Mutants of a minibinder against a helix-turn-helix transcriptional regulator

The target was a helix-turn-helix transcriptional regulator from Alphaproteobacteria, possibly one domain of it.

Target sequence: MAAYKYVGCGLDNVIIKGVAFVVDDHGKKVVQIPNINGLHRAIASSILNRKSGMKGQELRFLRTEMGMTQAEMATLVHRTPLAISRWERGEQPIAGNAEALIRLHAAEQLGIRIEASVQELSAACVPSANKVEIEIDGSNPRNYRPLAMAA

Starting minibinder: MSLFERVLREARKKIRRYGLDISEEELEEIVRRDVYPRMKRLIEEDDDDDFPIEANPLFAKALAAKGNGSITFYLEEPDEQ

All structures and effects described here were predicted by computation, and none was measured experimentally.

The first mutant combined Pro57Gln, Ser70Gln and Leu75Tyr in the binder. Pro57 had rested on target Cys9, Phe61 and Thr64, Ser70 on Pro34, and Leu75 among Tyr4, Phe21, Lys29, Val30 and Val31. Predicted affinity fell. The complex could not be modelled reliably. Larger side chains may have crowded these sites, but no single mutation could be blamed.

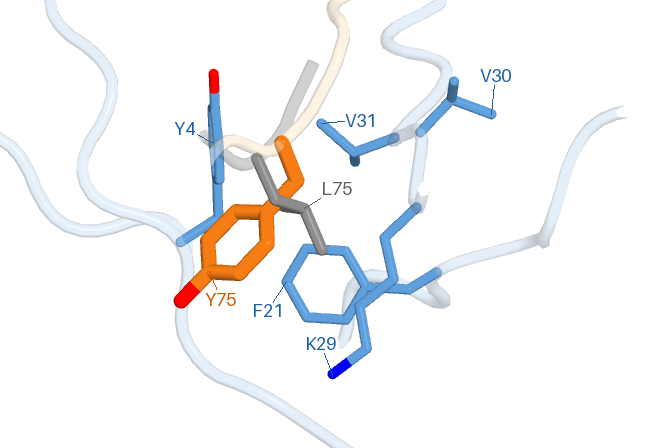
Leu75Tyr beside target Tyr4, Phe21, Lys29, Val30 and Val31, with the old side chain gray, the new one orange and target residues blue. The close-ups each come from a single predicted structure, whose polar contacts are dashed; the text goes by what most predictions agree on, which may be fewer bonds.

Asp46Glu, Asn56Leu, Ala64Met and Leu75Ala came next. Besides Leu75, these replaced the binder residues lying against target Gln70 (Asp46), near Gly8 and Thr64 (Asn56), and against Ile36 (Ala64). They were predicted to impair binding severely, and the binder's placement became uncertain. Added bulk at 64 and lost hydrophobic surface at 75 were both plausible causes.

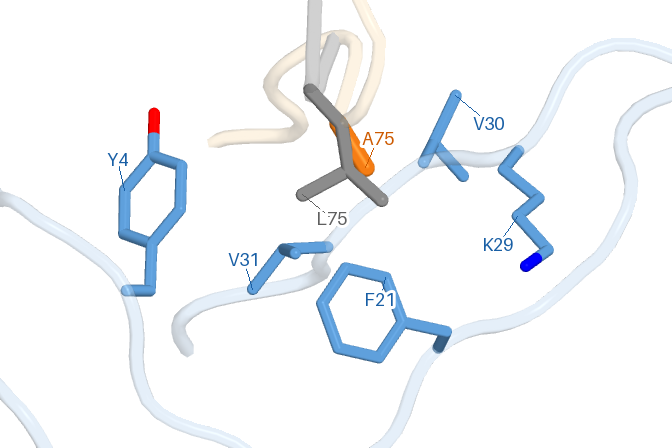
Leu75Ala with target Tyr4, Phe21, Lys29, Val30 and Val31.

Pro57His alone altered the fourth-helix residue that met target Cys9, Phe61 and Thr64. Predicted affinity decreased, and no dependable binding arrangement emerged. Compact, nonpolar proline probably suited this patch better than a larger polar group, which would also fit the earlier mutant containing glutamine.

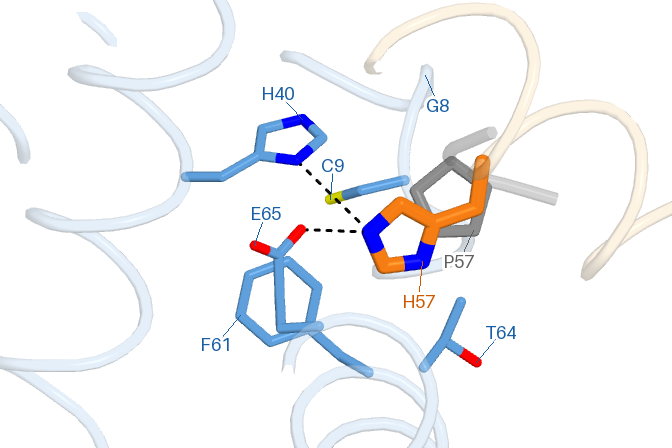
Pro57His among target Gly8, Cys9, His40, Phe61, Thr64 and Glu65.

Another mutant carried Arg41Lys, Leu58Glu and Leu75Met. Binder Arg41 had formed a salt bridge with target Glu72 and a hydrogen bond to the Gly67 backbone, while Leu58 grazed Thr64 and Leu75 filled the Tyr4 and Phe21 site. The set was expected to reduce affinity sharply. Its model was too uncertain to show contacts. Lysine keeps the charge but lacks arginine's branched hydrogen-bonding head, one possible cause among these changes.

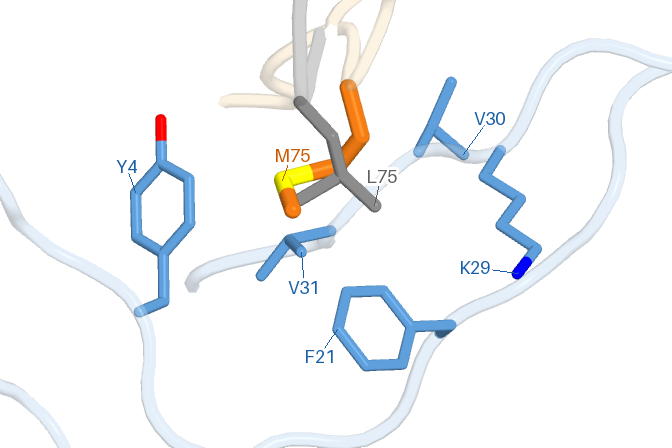
Leu75Met against target Tyr4, Phe21, Lys29, Val30 and Val31.

Pro52Ala changed a residue of the binder's third helix that leaned on target Arg60. Predicted affinity rose, and this mutant became the current lead. Ala52 made no consistent target contact, but neighbouring Phe51 now reached target Gln57. Alanine is more comfortable in a helix and may have let this segment settle better.

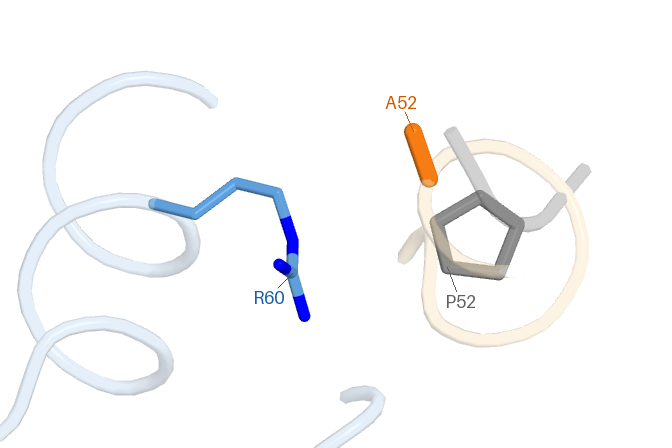
Pro52Ala near target Arg60.

On that background, Arg41Val replaced the side chain that engaged target Gly67, Thr69 and Glu72. Predicted affinity fell steeply. Valine only brushed Thr69, and binder Leu42, Phe51 and Ala55 lost contacts with target Thr64, Gln57 and Gly10, respectively. A short hydrocarbon can supply neither the salt bridge nor the hydrogen bond, so arginine appeared to anchor this side of the interface.

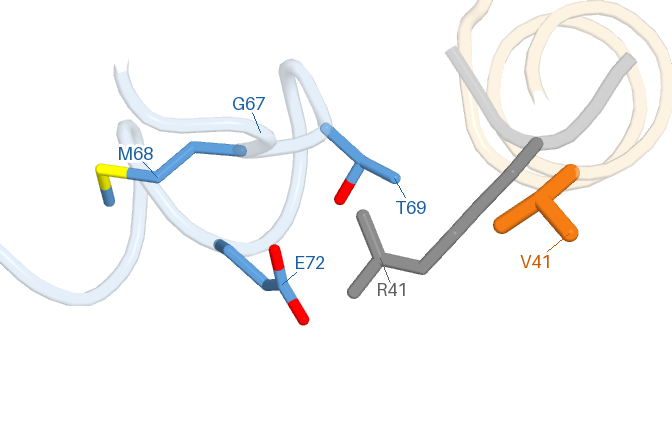
Arg41Val with target Gly67, Met68, Thr69 and Glu72.

Tyr18Arg altered a binder loop residue in marginal contact with target Gly8. The mutation was predicted to impair binding greatly. Arginine found no lasting partner, and binder Pro57 parted from target Phe61. So small a contact change hardly explained the effect, and the tyrosine may have been supporting the binder's own fold.

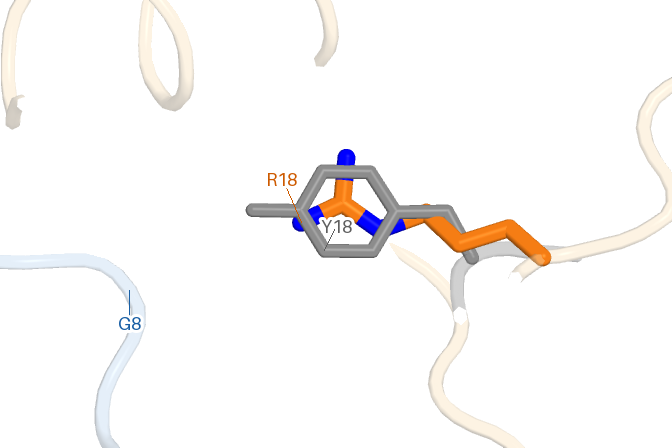
Tyr18Arg near target Gly8.

Leu75Lys put a charge on the binder residue that nestled among target Tyr4, Phe21, Val30 and Val31 and shared a backbone hydrogen bond with Lys29. Predicted affinity decreased relative to the current lead. Lysine merely skimmed Tyr4 and Val31, the backbone bond disappeared, and contacts elsewhere were reshuffled. This largely nonpolar site probably had little to offer a charged amine.

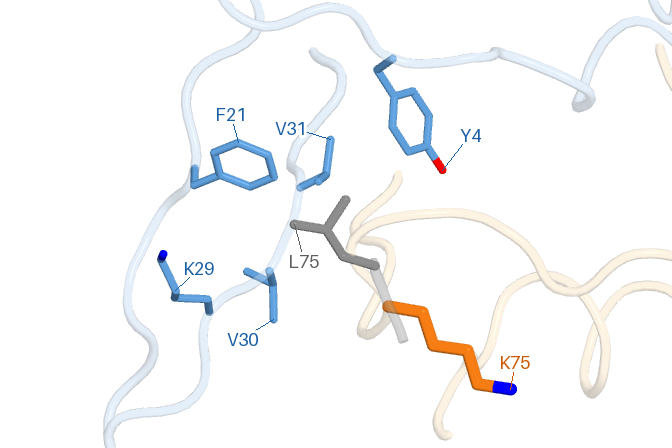
Leu75Lys beside target Tyr4, Phe21, Lys29, Val30 and Val31.

Lys14Ile, Ile43Ala and Asp49Gly were tested together. Of the original binder residues, only Asp49 touched the target, lightly, at Arg89. Predicted affinity was essentially unchanged, and the current lead was kept. Ile14 grazed target Val7, binder Tyr18 hydrogen-bonded to the Val7 backbone, and Asp50 reached target Arg60. These gains may have been offset by binder Leu42 and Phe51 losing contacts.

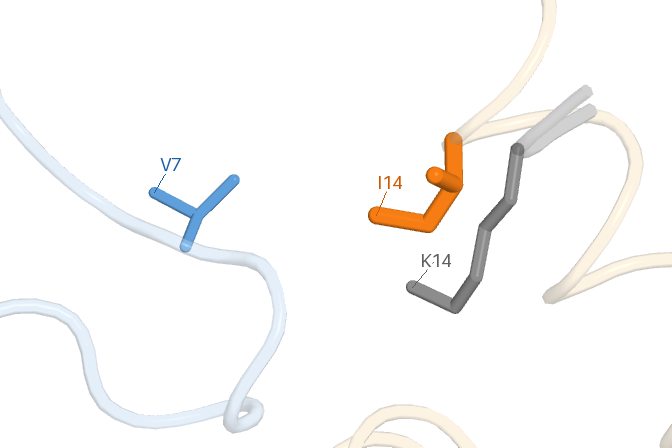
Lys14Ile near target Val7.

Ala64Met was then tried by itself, at the point where the binder's fourth helix met target Ile36. It was expected to reduce affinity markedly. As with the earlier mutant containing it, no trustworthy complex was obtained. The helix probably lay too close to the target to admit a long side chain.

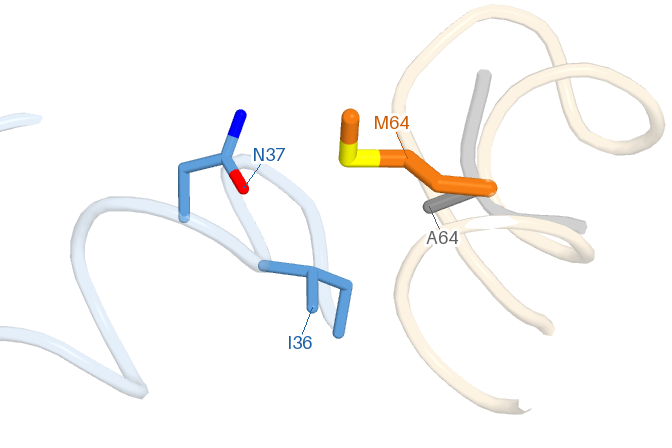
Ala64Met facing target Ile36 and Asn37.

Ile71Leu changed a binder strand residue whose backbone paired with target Ile33 and whose side chain met Ile36. This was predicted to improve binding, and it joined Pro52Ala in the current lead. Leucine preserved both interactions, while binder Leu42 lost touch with target Thr64. The contacts did not explain the gain, though leucine's different branching may have fitted Ile36 more comfortably.

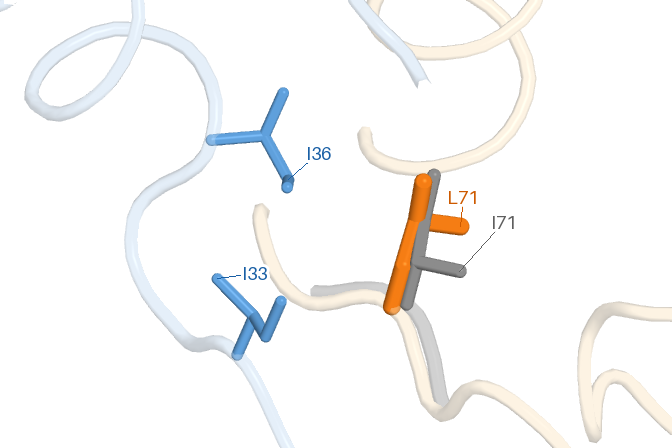
Ile71Leu with target Ile33 and Ile36.

The next mutant combined Tyr74Pro, Leu75Glu and Glu80Asp. Binder Tyr74 had lain across target Lys28 and Val30, Leu75 contacted Phe21 and Lys29 in this lead, and Glu80 had no regular partner. Predicted affinity fell. Glu75 kept those contacts and added a salt bridge to Lys29, but Pro74 only brushed Tyr4, Lys29 and Val30. Proline suits strands poorly, and burying charge at 75 may also have been costly.

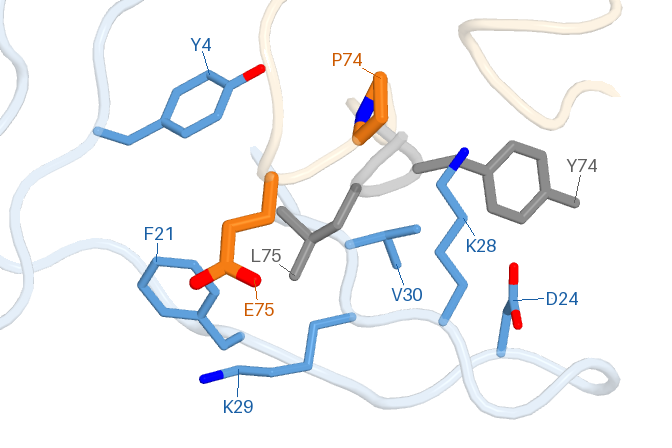
Leu75Glu and Tyr74Pro with target Tyr4, Phe21, Asp24, Lys28, Lys29 and Val30.

Leu42Ala, Asp46Glu, Ser70Pro and Tyr74Thr followed. Binder Leu42 had contacted target Gly67 and Met68, Asp46 had met Gln70 and paired with Arg63, Ser70 had skirted Ile33 through Ile36, and Tyr74 had covered Lys28 and Val30. Predicted affinity decreased drastically. Ala42 and Thr74 made only faint contacts, and Glu46 lacked the salt bridge. Pro70 met target Gln32 and Pro34, but binder Gly69 lost its backbone bonds to Asn35 and Ile36. Disturbed strand pairing and reduced packing could both have contributed.

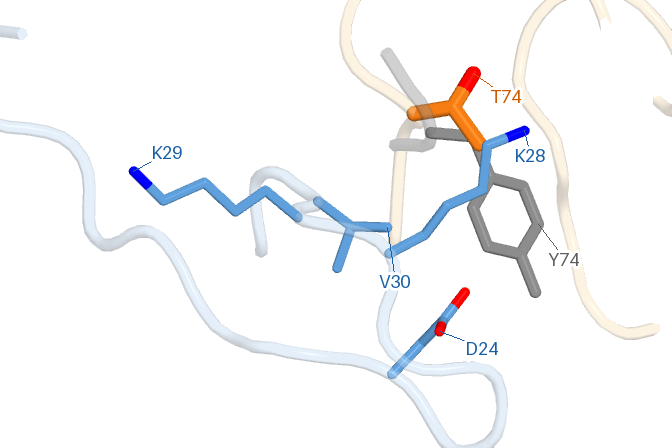
Tyr74Thr near target Asp24, Lys28, Lys29 and Val30.

Tyr18Asp placed an acid in the binder loop where tyrosine lightly touched target Gly8. A large fall in affinity was predicted. Yet aspartate contacted target Val7, and binder Pro57 gained Glu65, so the contacts gave no explanation. With both charges faring badly at 18, a structural role for the aromatic ring seemed more likely.

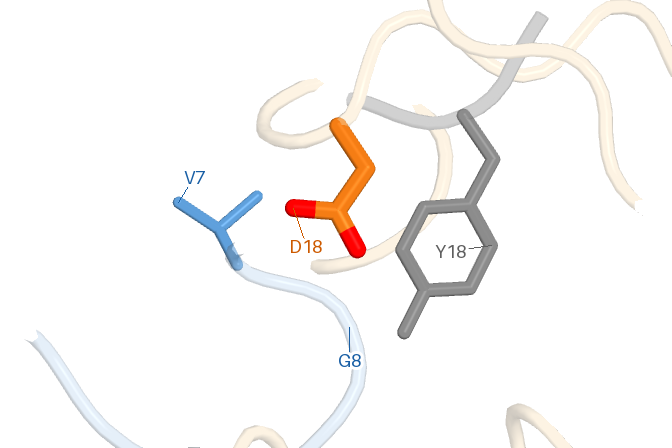
Tyr18Asp near target Val7 and Gly8, with the old binder superimposed on the new pose.

Leu27Val, Asp47Pro and Asn68Gly were introduced together. Binder Asp47 had a salt bridge to target Arg89, while the other two lacked stable target contacts. Predicted affinity increased, and all three entered the current lead. None of the new residues engaged the target, but binder Leu42 and Glu45 gained backbone hydrogen bonds to target Arg63 and Gln70, respectively. Proline and glycine may have favored useful loop shapes, though the individual effects were not separated.

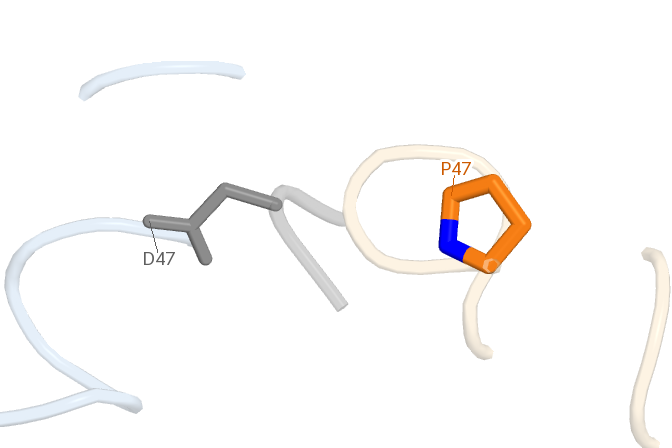
Asp47Pro, with the old binder superimposed on the new pose and no target residue near enough to draw.

A further mutant added Ile15Ala, Gly19Gln, Asp49Asn and Ala55Asn. Binder Ile15 and Gly19 had no persistent target contacts, Asp49 paired with target Arg60, and Ala55 sat against Gly10. The combination was expected to enhance affinity and became the current lead. Gln19 hydrogen-bonded to target Asp24, and Asn55 stayed on Gly10. Asn49 let go of Arg60, which binder Asp46 and Asp48 took up in salt bridges, while Glu45 lost its hold on target Gln70 and Pro81. The new polar pairings may have helped, but the credit belonged to the set.

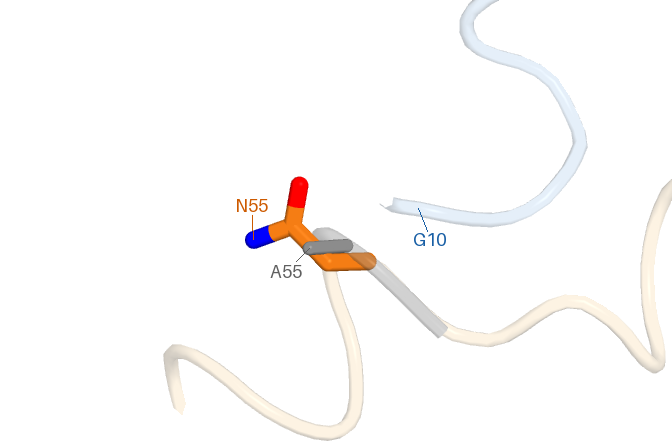
Ala55Asn beside target Gly10.

Leu75Glu was then tested alone, in a lead whose leucine contacted target Tyr4, Phe21, Lys29, Val30 and Val31. Predicted affinity fell. Glutamate retained Phe21 and Lys29, including the backbone bond, but lost the rest and formed no salt bridge. Binder Phe73 also lost packing with target Val31, as did Asp46 with Gln70. Together with the lysine result, this suggested that the site preferred a hydrophobic side chain to either charge.

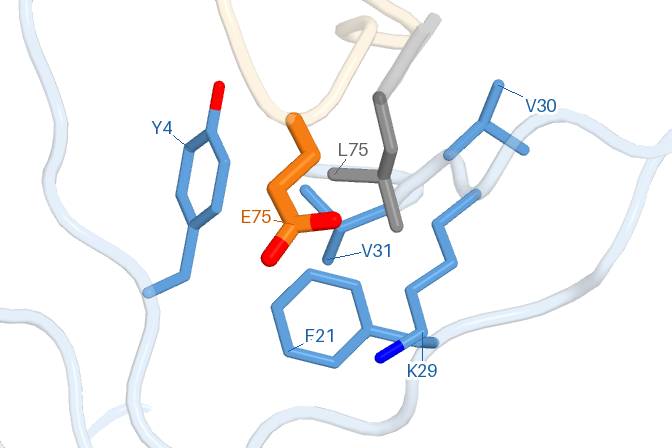
Leu75Glu among target Tyr4, Phe21, Lys29, Val30 and Val31.

The best design overall carried Ile15Ala, Gly19Gln, Leu27Val, Asp47Pro, Asp49Asn, Pro52Ala, Ala55Asn, Asn68Gly and Ile71Leu. Its interface was modelled with confidence, and its predicted affinity was far above that of the starting minibinder.

Final sequence: MSLFERVLREARKKARRYQLDISEEEVEEIVRRDVYPRMKRLIEEDPDNDFAIENNPLFAKALAAKGGGSLTFYLEEPDEQ

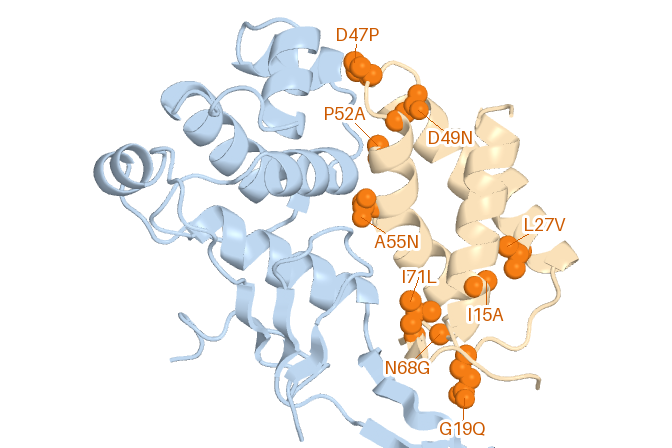
The final complex, with the target pale blue, the binder pale orange and side chains differing from the start as orange spheres.

The predictions favored a binder whose residues 69 to 75 ran along the target's strand, with backbone bonds from Gly69 to Asn35 and Ile36, Leu71 to Ile33, Phe73 to Val31, and Leu75 to Lys29. This stretch called for large nonpolar or aromatic side chains: leucine at 71 against target Ile36, phenylalanine at 73 against Tyr4 and Tyr6, tyrosine at 74 over Lys28 and Val30, and leucine at 75 beside Phe21. On the fourth helix, compact residues were preferred, with Pro57 against target Phe61 and Ala64 against Ile36, while binder Lys61 paired with target Glu65.

On the polar side, the models favored binder Arg41 for target Glu72 and the Gly67 backbone, with Leu42 packed alongside. The best design also offered Asp46 and Asp48 to target Arg60 and Gln19 to target Asp24, although these were not tested separately. Alanine was preferred to proline at binder position 52, and Tyr18 was worth keeping despite its slight contact. The predictions argued against bulk at 57 or 64, charge at 18 or 75, and a short nonpolar residue at 41. Proline at 70 or 74 was also suspect, although it was only tried alongside other mutations.